The target surface that the binder covers spans a short helical stretch and neighboring strands, mixing aromatic and aliphatic side chains with charged ones. It belongs to a cyclic nucleotide-binding domain-containing protein from Enterobacterales.

Target sequence: MLYELLKYCPLEIMQCWRFDDISRGALICRQGEICQQFSLIVAGEVDVFYEAEDGRRYRQARYGKGDMLGELEIFESRHYICSVVAVGNVQLLSLPQAHFCRWLTLDNHFNQRMLRFFSQQYYQLSKKASSEQFVLAASARMPGIMAALSTI

The binder is a helical 90-residue miniprotein that at first cannot be placed reliably on the target.

Starting sequence: DIVLEALRVLATNFREEARKYPGDYDPEETEEIYEEMKQIAAALEEEGTQENYERGKRIGDRIMERYSDREEAVEIGDYFKSIVEKLQNN

Modelled complex:
């Protein structure tokens, strides 16, 4: 799946990729920092954490080979929603924002895949939000529901 | 050169795939393929000759044909070949 994503990447863009070897436990993305690059996990696994205002950390997901980092934040240089930490040794391919945007322009396969990816994510998020509003109406006294709705 | 580094990464990934599923791969053959992929990457770094581009395309085809029942191997072979083709046509 990873290699099918990259197969149609033009040489012009491929020459702009960087390989990064990340040690176990290293911080890859820091919540609150501005996203300046798009990354693909080539090998290894990462944990995604949300740090709440009270300092508690909540593991949101574990990502592996073929998963993207920064794909949500990169379009408008948004702040990372979550922190990302290497579980073991991780290998990333990273691409600066300008080249990511150019890739979308040059590679219709990548463009359509990203569009389908975001469509699916938005559909699932909308379903979750609607379901949680129903639960909220039924359970009106539950603290922290807004925090749950804001998690990835 | 980052593109040639991608070829080396694919060689390592093929070897790691074979080690992860040893019952599905011939160990002598996978080591031979791994070494050839590395030699092709080194050769293309030094000089992009027609012969070396053809070597790169052949090893990609060999992987895909020999391990056609392994999705990961087929993807590695296909991507390796596609990179070589991009280098040849530039």
């Amino acid at each position: 799946m990873l290699y099918e994503l990259l197969k149609y990447c033009p040489l012009e863009i491929m020459q702009c990729w960087r390989f990064d070897d990340i040690s176990r436990g290293a911080l890859i993305c820091r919540q609150g920092e501005i996203c300046q690059q798009f990354s693909l996990i080539v090998a290894g696994e990462v944990d995604v954490f949300y740090e709440a205002e009270d300092g508690r950390r909540y593991r949101q997901a574990r990502y592996g080979k073929g998963d993207m980092l920064g794909e949500l934040e990169i379009f408008e240089s948004r702040h990372y929603i979550c922190s990302v930490v290497a579980v073991g040794n991780v290998q990333l391919l990273s691409l600066p924002q300008a080249h990511f945007c150019r890739w979308l322009t040059l590679d219709n396969h990548f463009n359509q895949r990203m569009l389908r990816f975001f469509s699916q994510q938005y559909y699932q998020l909308s379903k979750k939000a609607s379901s949680e509003q129903f639960v909220l109406a039924a359970s009106a006294r539950m603290p922290g529901i807004m925090a749950a709705l804001s998690t990835i | 050169d980052i593109v040639l580094e991608a070829l080396r990464v694919l060689a390592t990934n093929f070897r790691e795939e074979a080690r992860k599923y040893p019952g599905d791969y011939d160990p002598e053959e996978t080591e031979e393929i791994y070494e050839e992929m590395k030699q092709i990457a080194a050769a293309l770094e030094e000089e992009g000759t027609q012969e070396n581009y053809e070597r790169g395309k052949r090893i990609g085809d060999r992987i895909m044909e020999r391990y056609s029942d392994r999705e990961e191997a087929v993807e590695i072979g296909d991507y390796f070949k596609s990179i070589v083709e991009k280098l040849q046509n530039n």

All structures and binding effects described here come from prediction rather than experiment. Mutations always refer to the binder.

## Trial 1: Position 5

What does p.Glu5Arg, a charge reversal in helix 1, do?

It ranks about level with the start and is not kept. Arg5 lies against target Phe19 and forms a salt bridge with target Asp21, but this complementary pairing appears insufficient alone.

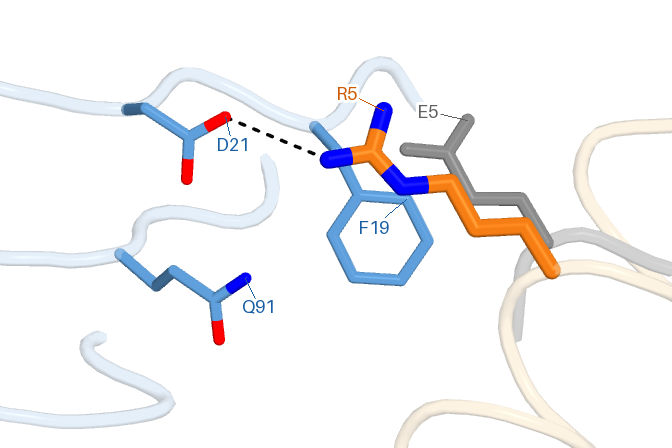
The p.Glu5Arg site with target Phe19, Asp21 and Gln91, showing the old side chain in gray, the new in orange and target residues in blue. Only one of the repeated predictions is pictured each time, with dashes for its possible hydrogen bonds; the text follows the consensus of the predictions, so the two can differ.

## Trial 2: Positions 5 and 6

What if the neighbor changes too, in p.Glu5Arg + p.Ala6Ile?

Predicted affinity rises sharply, and both mutations carry forward. Arg5 makes the same contacts as in trial 1, while Ile6 joins it against target Phe19. The comparison credits the gain to Ile6, at least alongside Arg5. Its larger hydrophobic side chain probably covers the ring as alanine cannot.

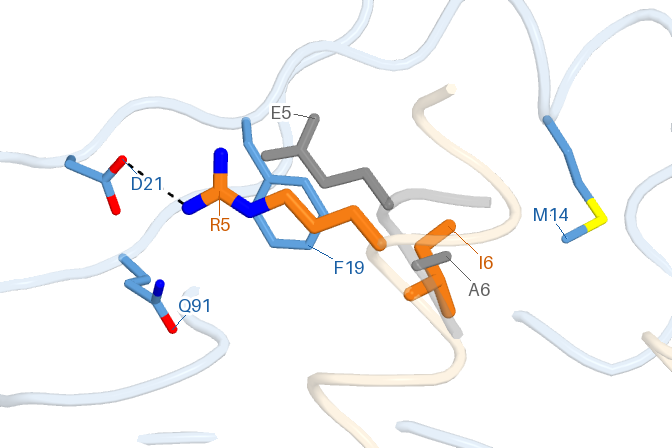
The p.Glu5Arg + p.Ala6Ile sites with target Met14, Phe19, Asp21 and Gln91.

## Trial 3: Position 5

How does an aromatic ring fare here, with p.Arg5Phe?

It scores below the best design so far. Phe5 still meets target Phe19, but the salt bridge to target Asp21 disappears, as does binder Ile6's contact with Phe19. A nonpolar ring may be a poorer neighbor for the aspartate than a positive side chain. Arg5 stays.

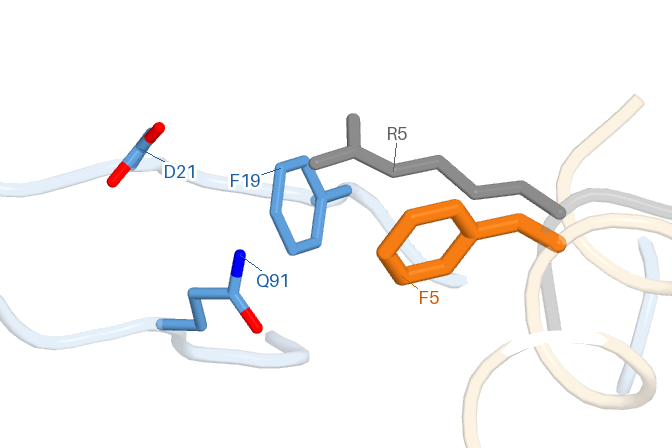
Close-up of p.Arg5Phe with target Phe19, Asp21 and Gln91.

## Trial 4: Positions 86 and 87

What follows from p.Lys86Tyr + p.Leu87Tyr, late in helix 4?

The design ranks far worse and is dropped. Previously, Lys86 hydrogen-bonds to the backbone of target Lys7 and rests on target Met14, while Leu87 grazes target Leu11. With the tyrosines, no reliable binding arrangement emerges. The rings may be too bulky here, though neither can be blamed individually.

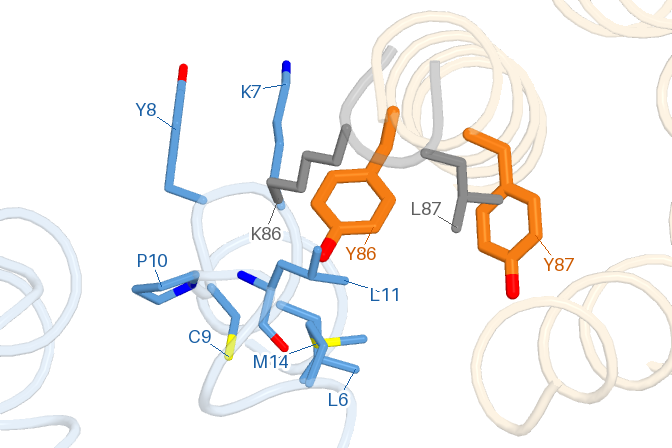
The p.Lys86Tyr + p.Leu87Tyr sites with target residues including Lys7, Leu11 and Met14.

## Trial 5: Positions 75 and 86

How does helix 4 respond to p.Glu75Lys + p.Lys86Gly?

Predicted affinity falls steeply, so neither is kept. Glu75 sits against target Tyr3 and near the like charge of target Glu4, which makes lysine look reasonable, yet the variant has no dependable placement. Glycine removes the Lys86 side chain and may weaken the helix, but the two mutations' effects cannot be separated.

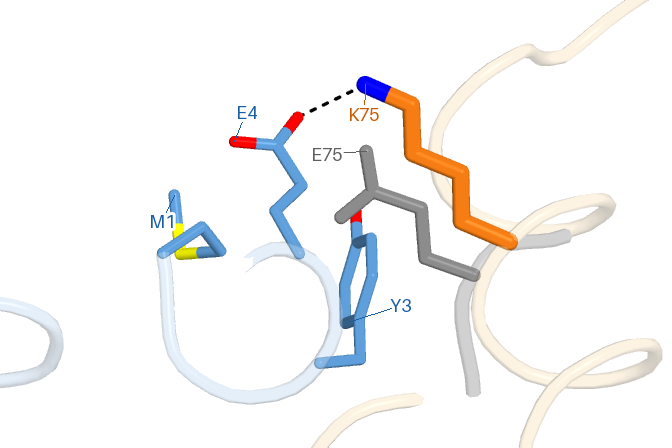
Close-up of p.Glu75Lys with target Met1, Tyr3 and Glu4.

## Trial 6: Positions 79 and 86

Where does p.Tyr79Met + p.Lys86Arg, also in helix 4, rank?

It ranks worse and is set aside. Tyr79 touches target Tyr3, Leu6 and Lys7, whereas Met79 misses Lys7. Arg86 hydrogen-bonds to the target backbone at Lys7 and Cys9 and trades target Met14 for Tyr8, while binder Glu72 gains packing against target Tyr3. The lost packing may outweigh these additions, with either mutation responsible.

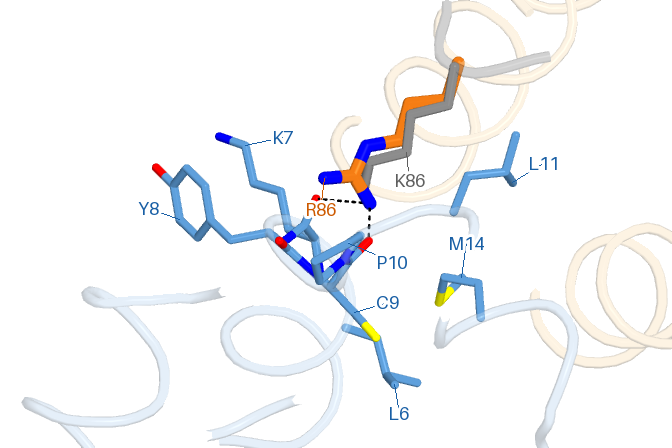
The p.Lys86Arg site with target residues including Lys7, Tyr8, Cys9 and Met14.

## Trial 7: Position 76

Does an isomer swap in helix 4, p.Ile76Leu, matter?

It scores above the best design so far and replaces it. Both side chains lean on target Tyr3, and binder Glu72 loses its hydrogen bond to that tyrosine, so the contacts do not explain the gain. Leucine's shape or stronger preference for helices might.

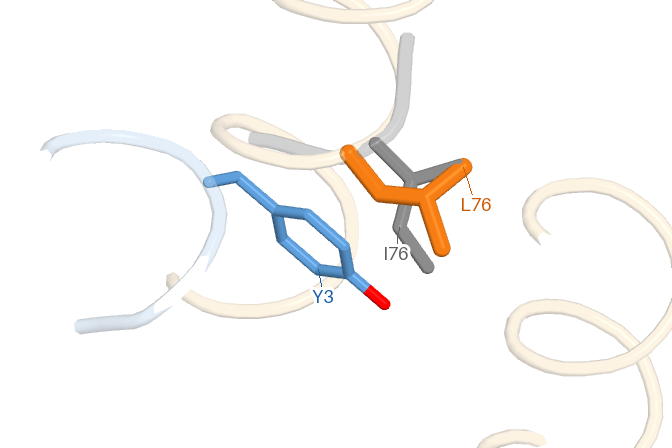
Close-up of p.Ile76Leu with target Tyr3.

## Trial 8: Positions 5 and 76

What comes of p.Arg5Lys + p.Leu76Met, in helices 1 and 4?

The ranking hardly moves, so Arg5 and Leu76 remain. Lys5 keeps target Phe19 without the Asp21 salt bridge, and Met76 keeps target Tyr3. Among other shifts, binder Ile6 moves from target Phe19 to Leu93, and binder Val3 reaches target Gln15. The salt bridge thus seems dispensable here, perhaps because positive charge remains or new contacts compensate.

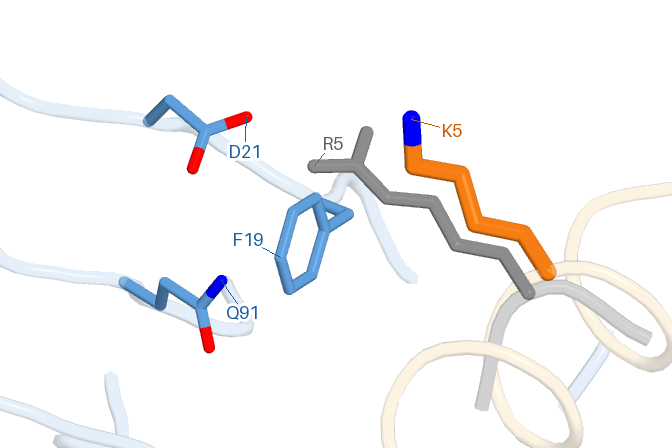
The p.Arg5Lys site with target Phe19, Asp21 and Gln91.

## Trial 9: Position 90

What is the effect of p.Asn90Val at the binder's tail?

Predicted affinity is essentially unchanged, and Asn90 stays. Either residue contacts target Leu11, while binder Ile2 loses touch with target Arg18 in the variant. A chain end may be too mobile to profit from added hydrophobicity.

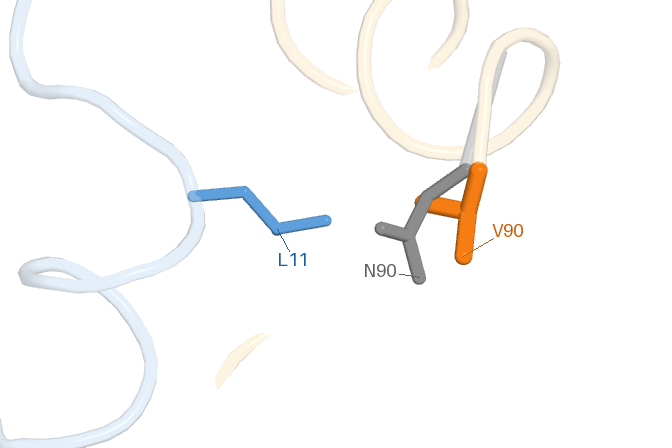
Close-up of p.Asn90Val with target Leu11.

## Trial 10: Position 79

How does p.Tyr79Leu, removing a ring from helix 4, compare?

It ranks better and is carried forward. Leu79 retains target Tyr3, Leu6 and Lys7, including the contact that methionine misses in trial 6. Binder Val3 gains target Gln15 and binder Glu72 regains its hydrogen bond to Tyr3, while binder Lys86 loses one to the target's Cys9 backbone. A compact, branched side chain may let the helices settle more favorably.

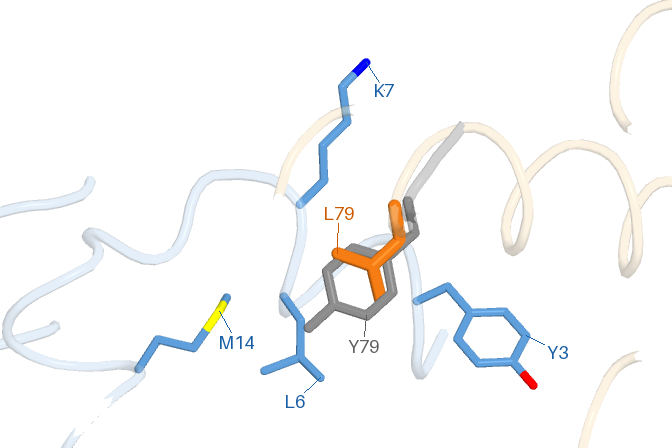
The p.Tyr79Leu site with target Tyr3, Leu6, Lys7 and Met14.

## Trial 11: Positions 2 and 13

What happens with p.Ile2Val + p.Asn13Asp in helix 1?

Predicted affinity rises, and both are kept. Val2 holds target Gln15, Trp17 and Phe19 but releases Arg18. Asp13 preserves asparagine's hydrogen bond to target Tyr3, adds packing there, and takes over from binder Glu72 in a salt bridge with target Lys65. Binder Val9 also reaches target Val42. The new charge pairing is a plausible cause, but neither mutation is tested alone.

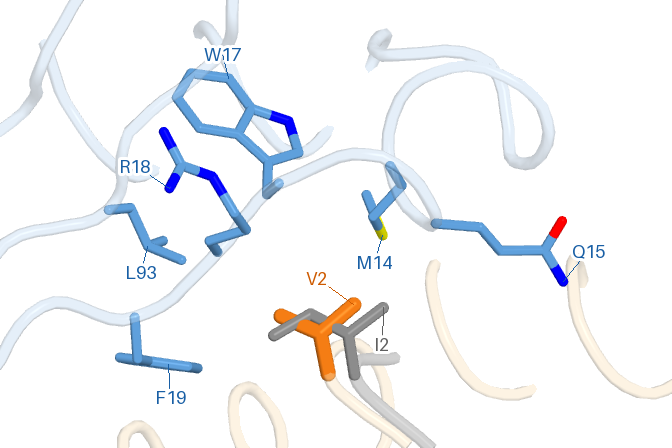
Close-up of p.Ile2Val with target residues including Gln15, Trp17, Arg18 and Phe19.

## Trial 12: Positions 40 and 82

What does trimming two side chains, p.Ile40Val + p.Ser82Ala, do?

The variant scores about the same and is not adopted. Position 40 in helix 2 has no lasting target contact, and position 82 in helix 4 only brushes target Lys7, before and after. Binder Lys86 picks up target Met14 and the Cys9 backbone without evident benefit.

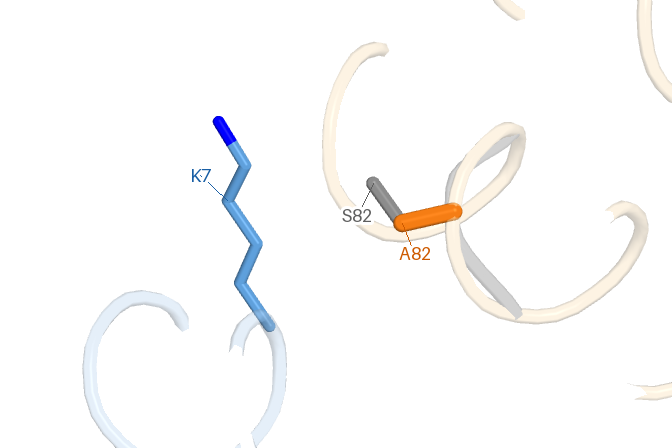
The p.Ser82Ala site with target Lys7.

## Trial 13: Position 72

How does p.Glu72Lys, reversing a charge in helix 4, fare?

It roughly ties with the best design so far, which stands. Lys72 still lies against target Tyr3 but lacks glutamate's hydrogen bond, suggesting that this bond contributes little. Packing also lapses between binder Val3 and target Leu11, and between binder Asp78 and target Lys7.

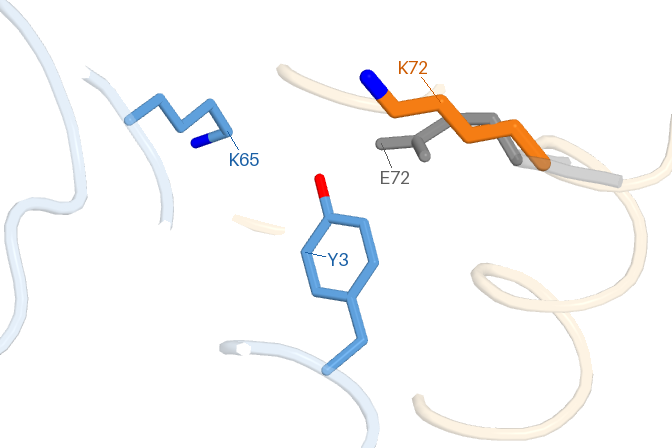
Close-up of p.Glu72Lys with target Tyr3 and Lys65.

## Trial 14: Positions 24 and 75

What if two acids are removed, in p.Asp24Ile + p.Glu75Ala?

Predicted affinity holds about steady, and neither is retained. Loop position 24 makes no persistent target contact either way. In helix 4, Ala75 nestles against target Tyr3, which Glu75 by now only skims, so the acid seems unnecessary there.

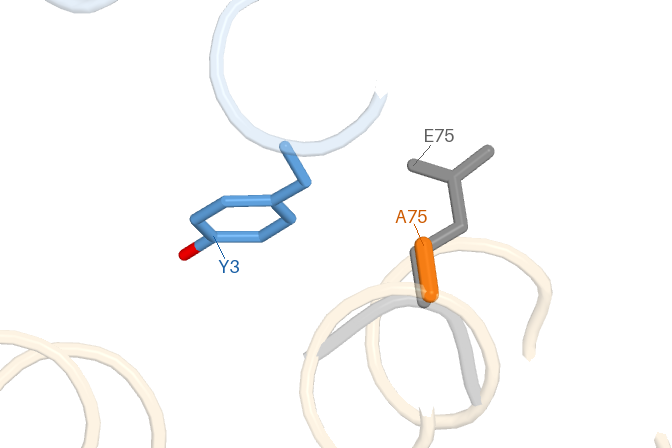
The p.Glu75Ala site with target Tyr3.

## Trial 15: Position 38

Does p.Lys38Leu in helix 2 alter the ranking?

Not appreciably, and Lys38 stays. Neither side chain engages the target consistently, which probably explains why exchanging charge for hydrophobicity matters so little.

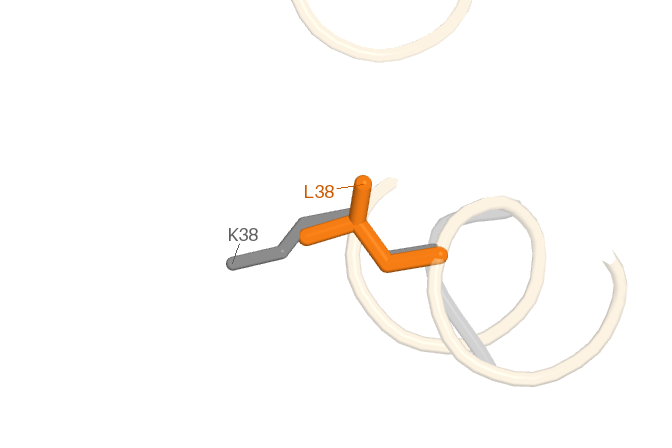
Close-up of p.Lys38Leu, with no target residue near enough to draw.

## Trial 16: Positions 76 and 86

What results from p.Leu76Trp + p.Lys86Gln in helix 4?

Predicted affinity falls, and the pair is discarded. Trp76 still contacts target Tyr3. Gln86 stays against target Leu11, but the backbone hydrogen bond moves from target Lys7 to Leu11. Binder Asp78 loses its packing against Lys7, while binder Glu16 gains a salt bridge to target Lys65. Tryptophan's bulk, the shifted bond or both could be responsible.

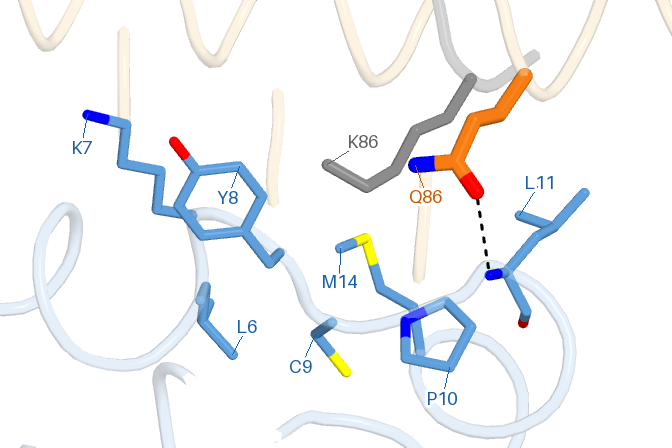
The p.Lys86Gln site with target residues including Lys7, Leu11 and Met14.

## What the target wants

The best design overall carries p.Ile2Val + p.Glu5Arg + p.Ala6Ile + p.Asn13Asp + p.Ile76Leu + p.Tyr79Leu. It ranks far better than the start, with a confidently predicted interface.

Final sequence: DVVLRILRVLATDFREEARKYPGDYDPEETEEIYEEMKQIAAALEEEGTQENYERGKRIGDRIMERYSDREEAVELGDLFKSIVEKLQNN

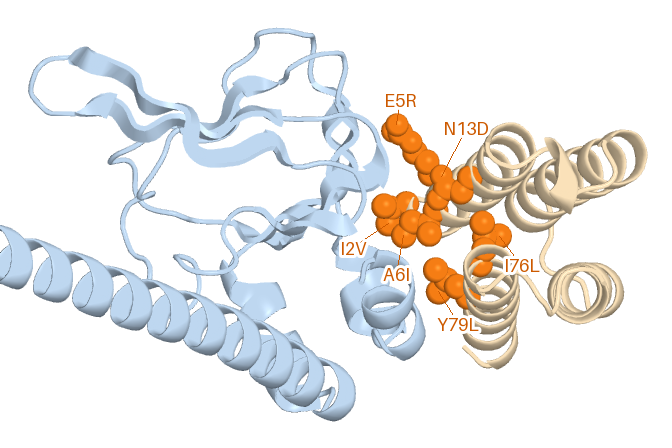
The whole final complex, with the target pale blue, the binder pale orange and side chains that differ from the start as orange spheres.

Along binder helix 1, the predictions favor aliphatic side chains at positions 2, 6 and 9 around target Phe19, with the clearest evidence for Ile6. Complementary charges flank them: binder Arg5 faces target Asp21, and binder Asp13 meets target Lys65 and Tyr3.

Along helix 4, they favor leucines at 76 and 79 against target Tyr3, with Leu79 also reaching target Leu6 and Lys7, and lysine at 86 bonded to the target's Lys7 backbone.

They disfavor phenylalanine at binder position 5 and every variant replacing Lys86, although each of those includes a second mutation. Changes tried at the tail or away from the interface bring no clear predicted gain.